How can a protein grip a surface where greasy side chains lie among charged ones? This site on a bacterial lipoyl-binding domain-containing protein mixes valines and prolines with acidic residues and an arginine, along strands and an adjoining loop. A binder has to cover nonpolar surface without stranding polar groups away from water.

The target: MKMSIKMPRVGDTVDEVYLIMWKVAVGDVISVGSMIMEVETDKATVEVPSPVAGTVMELLYREGDEIKTGTAIVICESN

The starting binder, a nanobody: QVQLVESGGGSVQAGGSLRLSCAASGSTISDYSMGWFRQAPGKEREGVAALNLKYGLIYYADSVKGRFTVSLDNAKNTVYLQMNSLKPEDTALYYCAASSNLDVRGLEPDEFDYWGQGTQVTVSA

Folding the sequences together gives this model.
Amino acid sequence: MKMSIKMPRVGDTVDEVYLIMWKVAVGDVISVGSMIMEVETDKATVEVPSPVAGTVMELLYREGDEIKTGTAIVICESN
Amino acid sequence: QVQLVESGGGSVQAGGSLRLSCAASGSTISDYSMGWFRQAPGKEREGVAALNLKYGLIYYADSVKGRFTVSLDNAKNTVYLQMNSLKPEDTALYYCAASSNLDVRGLEPDEFDYWGQGTQVTVSA
Repeated sequence: MKMSIKMPRVGDTVDEVYLIMWKVAVGDVISVGSMIMEVETDKATVEVPSPVAGTVMELLYREGDEIKTGTAIVICESN
Repeated sequence: QVQLVESGGGSVQAGGSLRLSCAASGSTISDYSMGWFRQAPGKEREGVAALNLKYGLIYYADSVKGRFTVSLDNAKNTVYLQMNSLKPEDTALYYCAASSNLDVRGLEPDEFDYWGQGTQVTVSA
């Protein structure tokens, strides 16, 4: 079953974040709570965990991209 | 009501490492958003790291990103702050804090309800 992970809201007034780095790669097996990326706002750096378990199939942004809250960021497949 | 006691502070030369511990009693830390704060002489208390309970987000101040790591040990009811590559600018009294707000977003001290007494970290050049 394929699932999309969406960018969570990291601040009350924060609509976009800057992707610093991925902490996972295509083919990685992840658990609920696995850290998948590090993002930056104007106030803080934020580590974002996966809300799901599965295998990473696709990373939808590149390091350096701006990511809008609520957009898909990772495609996973559960077993 | 949770009670928090910090330990692990001390003196270290620049480039060194320390691990701070925050032992909790009276309640389980798994019911709180947890944070680490610091205050240097003559400065306001500032957020260092915070764990949002609702979503598991971990916030770090830009001044410590890549050098500090927060972690939990639920079995020991303890929060840790691993501090690597320490700089003289990290010298401060470090506080552990807990918030009953599950969805703390950011590093603001006024979001936190319960505070420890602090542990001193001193980093010499």

Numbering runs sequentially along each chain, not by an antibody scheme. Every structure and every effect on binding described here is computed, not measured. Each round makes replacements in the baseline, the best design so far.

## Round 1: L53T

Q: Binder L53, in the CDR2 loop, has no lasting contact with the target. Does L53T matter?

A: Yes, the model rates it more likely to bind, and it becomes the baseline. T53 makes no lasting contact either, so the contacts do not explain the gain.

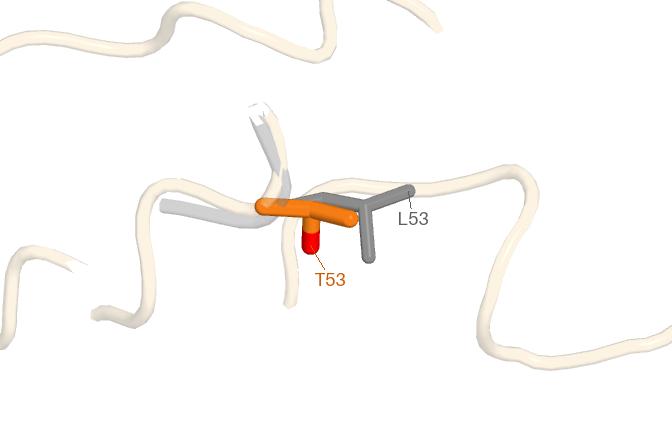
L53T, with the old side chain gray and the new one orange; target residues, blue in close-ups, are too distant to appear here. The close-ups each come from a single predicted structure, whose polar contacts are dashed; some don't hold up in repeat predictions, and the text doesn't count them.

## Round 2: G56T

Q: Binder G56, also in CDR2, grazes target M35, E47 and P49. What does G56T do?

A: It makes binding far less likely, by the model, and no reliable placement emerges. Perhaps a side chain does not fit here, or the loop needs glycine's backbone freedom.

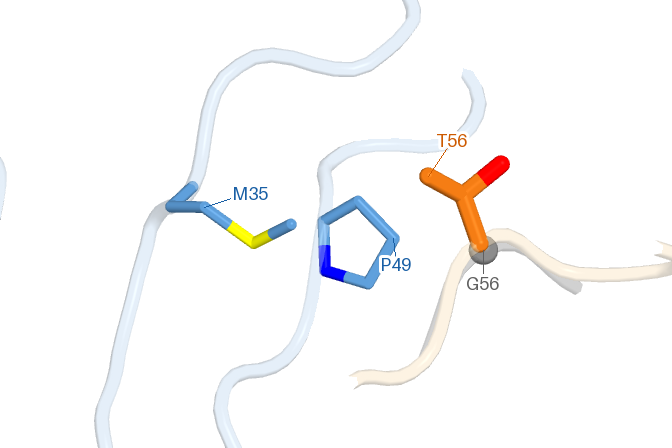
G56T beside target M35 and P49.

## Round 3: Y55E+R105L

Q: Binder Y55 brushes target P49. In CDR3, R105 lies against target R9, V10 and G11, forming a salt bridge with D12 but sitting near R9's positive charge. How does Y55E+R105L fare?

A: The pair is more likely to bind, by the model, and both replacements are kept. E55 still brushes P49, while L105 rests against R9 through D12. Relief of charge repulsion may outweigh the lost salt bridge, though either replacement could be responsible.

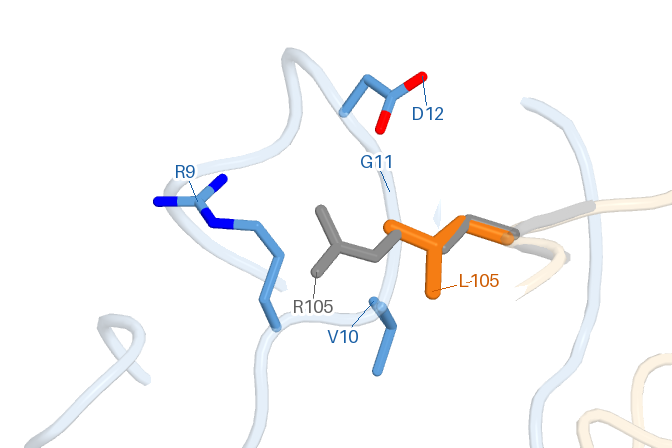
R105L with target R9, V10, G11 and D12.

## Round 4: Y59D

Q: Binder Y59, in CDR2, presses on target V10 and V46 and hydrogen-bonds to the V10 backbone. What follows from Y59D?

A: Predicted binding becomes far less likely. The model cannot place the binder confidently, plausibly because a short, charged side chain suits two valines poorly.

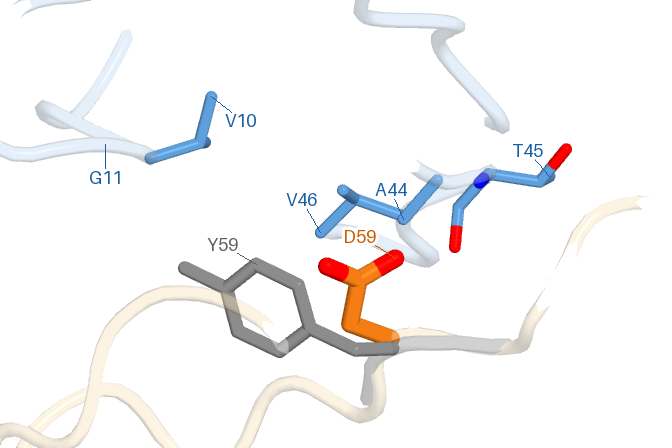
Y59D, overlaid on the baseline pose, near target V10, T45 and V46.

## Round 5: I58Y+L105Y

Q: Binder I58 touches target M35 and shares a backbone hydrogen bond with E47, while binder L105 covers R9 through D12. What about I58Y+L105Y?

A: By the model, this variant is far less likely to bind. Both tyrosines keep those contacts and binder K65 gains a salt bridge to target E38, but binder Y59 loses its packing against V10. One or both rings may nudge the interface out of place.

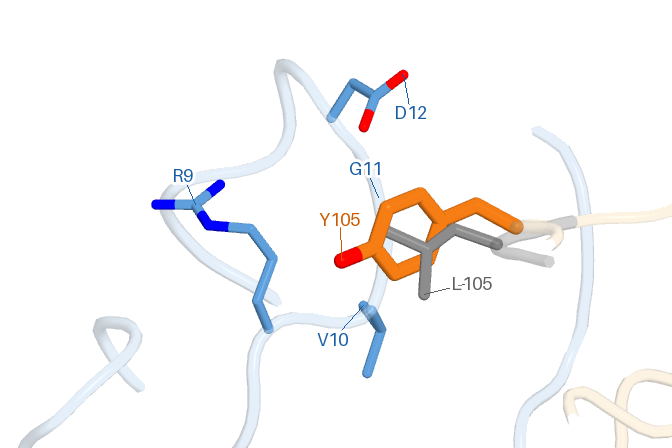
L105Y alongside target R9 through D12.

## Round 6: L57F+L107R

Q: Binder L57, in CDR2, nestles against target V10, V46 and V48, and L107, in CDR3, just reaches target A44. How does L57F+L107R compare?

A: The model finds it far less likely to bind. No trustworthy complex emerges, and this round cannot separate the two replacements.

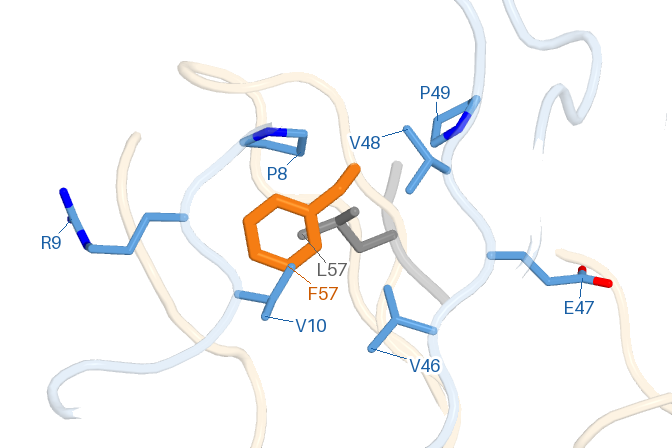
L57F among target P8, V10, V46, V48 and P49.

## Round 7: G56H+L107S

Q: Binder G56 skims target M35, E47 and P49, as binder L107 does A44. What happens with G56H+L107S?

A: Binding is far less likely in the model, which settles on no dependable arrangement. Losing glycine may be enough, as in round 2, although serine could contribute.

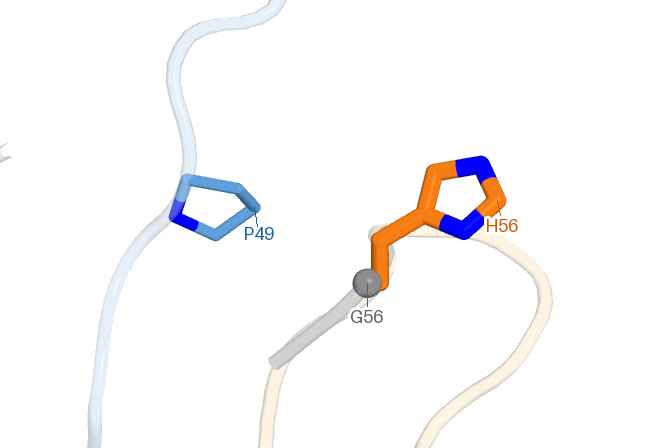
G56H next to target P49.

## Round 8: G56D+Y59F

Q: Binder G56 borders target M35, E47 and P49; binder Y59 contacts V10 and V46 and hydrogen-bonds to the V10 backbone. What does G56D+Y59F bring?

A: It gives a design far less likely to bind, by the model. F59 keeps the packing without the hydrogen bond, and D56 grazes only M35 and P49. Elsewhere, binder D62 gains a hydrogen bond to the target T45 backbone, and L105 leaves target D12. The missing hydroxyl, the missing glycine or both could be the cause.

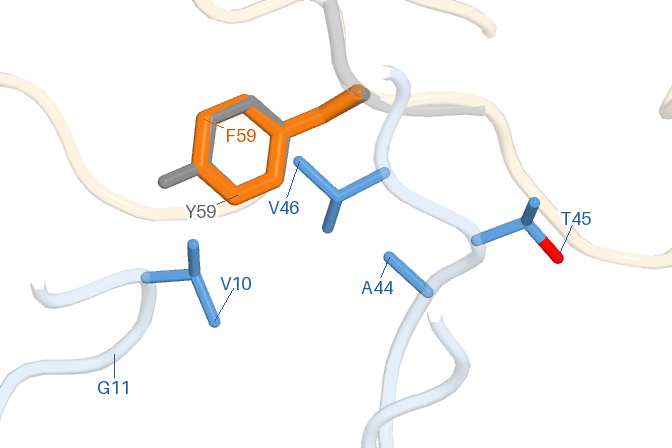
Y59F with target V10, G11 and V46.

## Round 9: G56V

Q: G56V puts a nonpolar side chain where the binder's glycine lightly meets target M35, E47 and P49. What is the result?

A: The model makes binding far less likely. V56 only brushes M35 and P49, and a salt bridge gained between binder K65 and target E38 does not compensate. Since threonine also fares badly, size or backbone shape probably matters more than polarity.

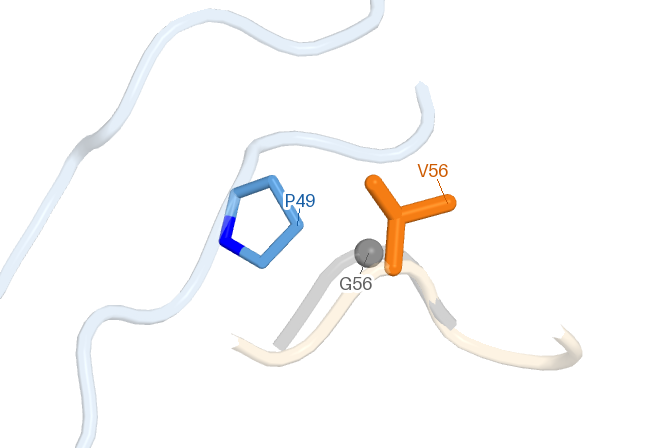
G56V near target P49.

## Round 10: L57I

Q: Binder L57 sits against target V10, V46 and V48. Does L57I, which only moves a branch in the side chain, change anything?

A: It is less likely to bind, by the model. I57 touches target P8 instead of the valines, and binder L105 loses R9, although D62 gains a hydrogen bond to the target T45 backbone. Branching near the backbone seems to fit the valine patch less well.

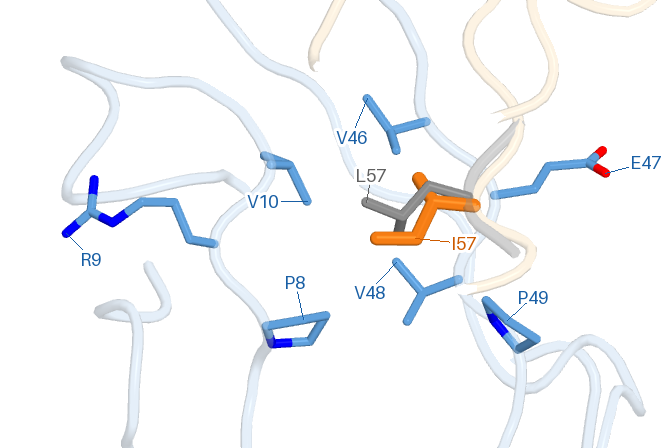
L57I amid target P8, V10, V46 and V48.

## Round 11: S100T

Q: Binder S100, in CDR3, has no persistent target contact. What does S100T do?

A: The model rates it about as likely to bind, so the baseline stays. T100 also stays clear of the target. The salt bridge from binder K65 to target E38 appears again, without evident benefit.

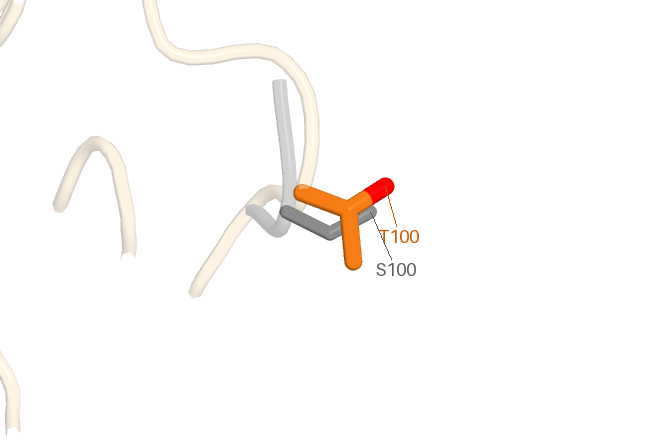
S100T, with no target residue near enough to draw.

## Round 12: Y59T+L105A

Q: Binder Y59 engages target V10 and V46, and binder L105 spans R9 through D12. How do the smaller side chains of Y59T+L105A do?

A: They leave the design far less likely to bind, by the model. T59 keeps only V46 and A105 only G11, while binder D62 picks up target A44. Both replacements let go of V10, a plausible cause, though their shares are unknown.

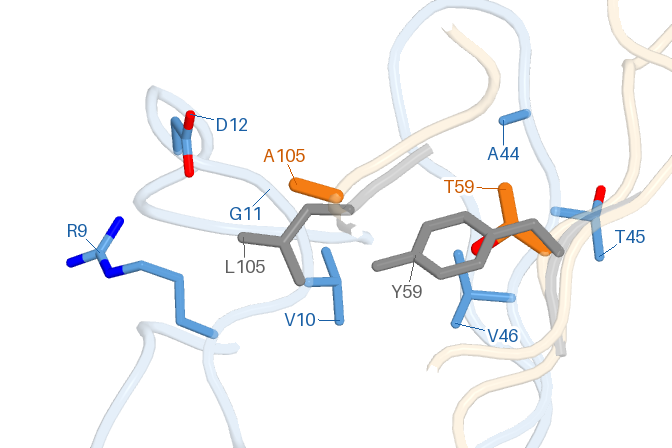
Y59T+L105A with target R9 through D12 and V46.

## Round 13: I58W+L107F

Q: Binder I58 meets target M35 and the E47 backbone, while binder L107 grazes A44. What comes of I58W+L107F?

A: Modelled binding is less likely. W58 retains both contacts and F107 settles against A44, so the contacts offer no clear explanation.

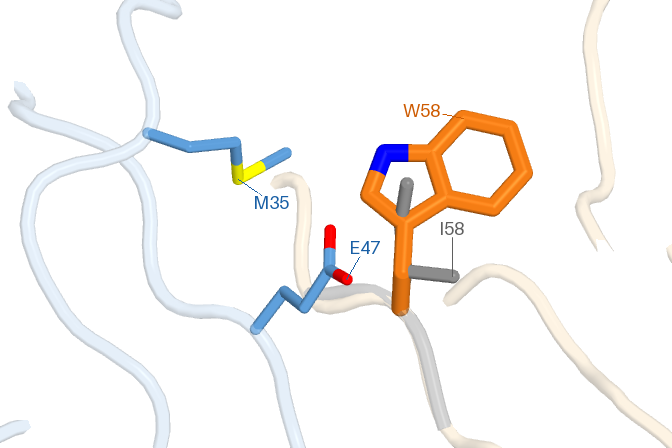
I58W beside target M35 and E47.

## Round 14: L57Q

Q: Binder L57 contacts target V10, V46 and V48. What is the effect of L57Q, similar in size but polar?

A: The variant is far less likely to bind, by the model, and has no convincing placement. An amide probably pays to shed water and finds no hydrogen-bond partner among valine side chains.

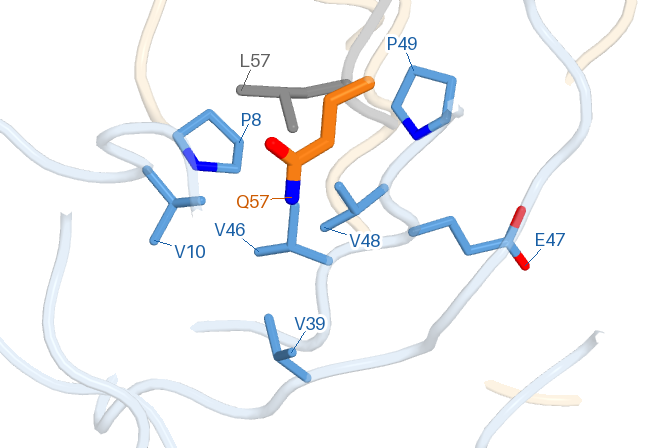
L57Q, overlaid on the baseline pose, with target V10, V46 and V48.

## Round 15: L57Y

Q: L57Y offers a hydroxyl-bearing ring where the binder's leucine meets those same three valines. How does it compare?

A: The predicted chance of binding is about unchanged, and leucine stays. Y57 keeps target V10 but trades V46 and V48 for P8 and P49, while binder L105 loses R9. The gains and losses may cancel.

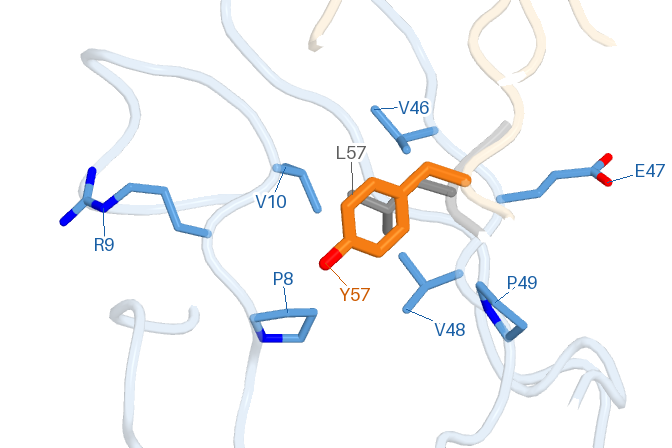
L57Y among target P8, V10, V46, V48 and P49.

## Round 16: L57F+E108D

Q: Binder L57 rests on target V10, V46 and V48, whereas E108, in CDR3, has no regular target contact. What does L57F+E108D do?

A: By the model it is more likely to bind, and both replacements enter the baseline. F57 holds all three valines and adds target P8 and P49, although binder L105 gives up R9 and D12. D108 makes no lasting contact. Broader nonpolar packing is an appealing explanation, but neither replacement is tested alone. In hindsight, L107R is the likelier culprit in round 6.

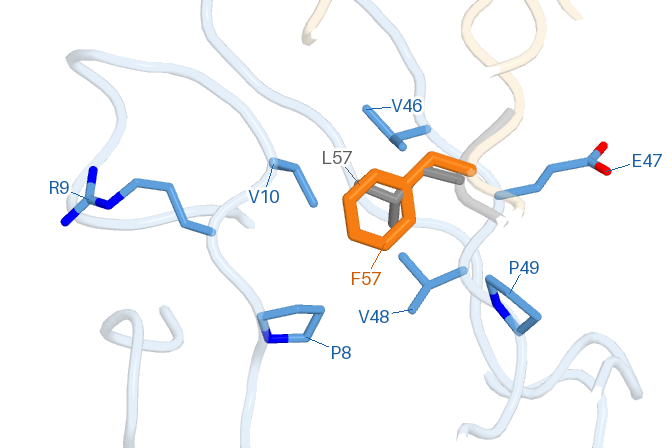
L57F with target P8, V10, V46, V48 and P49.

## Round 17: Y59V

Q: Binder Y59 lies on target V10 and V46 and hydrogen-bonds to the V10 backbone. What happens with the smaller, nonpolar Y59V?

A: Binding becomes far less likely, by the model. V59 reaches only V46, and binder F57 loses target P8, V48 and P49. A new hydrogen bond from binder Y60 to target E47 and renewed contact between L105 and target D12 do not make up for it. The tyrosine may help seat its neighbors.

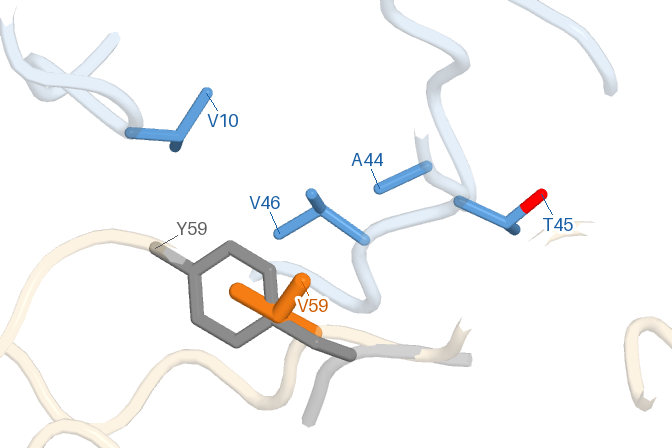
Y59V near target V10, A44, T45 and V46.

## Round 18: E55G

Q: Binder E55 only skims target P49. Does E55G make a difference?

A: The model judges it less likely to bind. G55 skims P49 too, leaving the contacts uninformative; a second glycine beside G56 might make the loop too flexible.

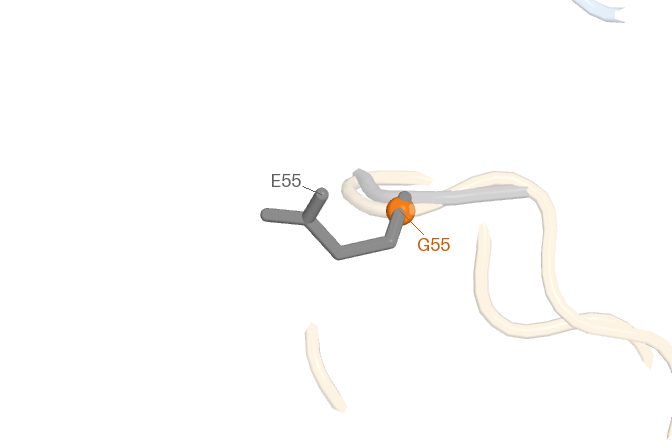
E55G, with no target residue within drawing range.

## Round 19: L107H

Q: Binder L107 makes glancing contact with target A44. How does L107H fare?

A: It is less likely to bind, by the model, so leucine remains. H107 hydrogen-bonds to the backbone of target K43, but that bond may not repay the cost of drawing a polar ring out of water.

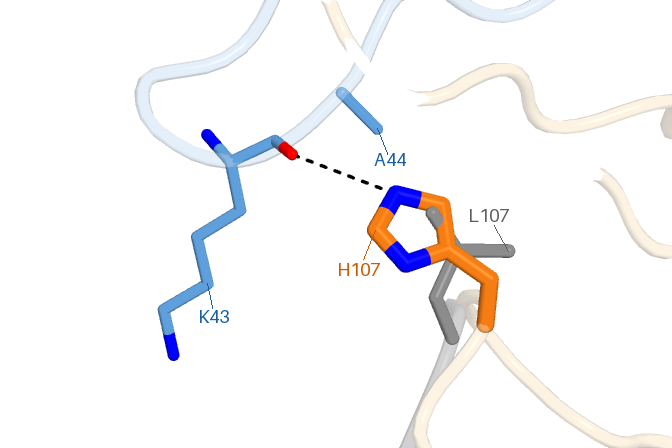
L107H beside target K43 and A44.

## The resulting design

The best design carries L53T+Y55E+L57F+R105L+E108D. The model rates it far more likely to bind than the start and is confident of its interface.

Its sequence: QVQLVESGGGSVQAGGSLRLSCAASGSTISDYSMGWFRQAPGKEREGVAALNTKEGFIYYADSVKGRFTVSLDNAKNTVYLQMNSLKPEDTALYYCAASSNLDVLGLDPDEFDYWGQGTQVTVSA

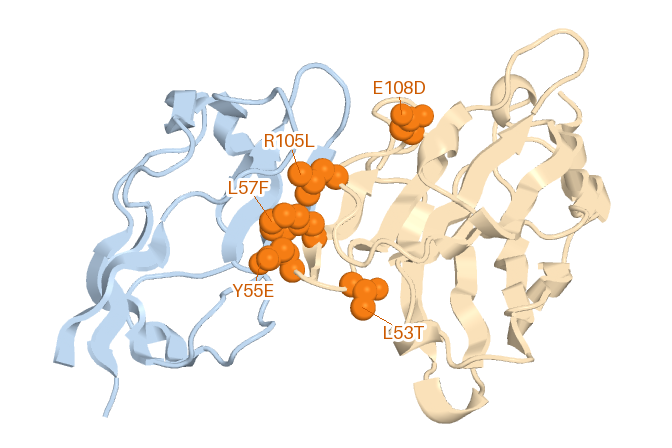
The whole final complex, with the target pale blue, the binder pale orange and side chains that differ from the start as orange spheres.

## What this target wants

The predictions favor an interface centered on binder positions 57 to 60. Position 57 suits a nonpolar side chain that reaches target V10, V46 and V48, with phenylalanine also covering P8 and P49 in the best design. Position 59 favors tyrosine, which combines packing against V10 and V46 with a hydrogen bond to the V10 backbone. Binder I58 and framework Y60 pair backbone to backbone with target E47 and T45, and framework D62 and K65 add contacts to T45.

Around this core, the favored design has glycine at 56 and an uncharged leucine at 105 against target V10 and G11. It also prefers threonine to leucine at 53 and glutamate to glycine at 55, for reasons the contacts do not reveal.

The predictions argue against adding a side chain at 56, using glutamine or isoleucine at 57, shrinking 59, or placing histidine at 107. Large rings at 58 and 105 are suspect too, though they appear only in paired replacements. An extra salt bridge or hydrogen bond at the rim is not enough to improve predicted binding, so the first thing to protect is the close fit over the target's valines.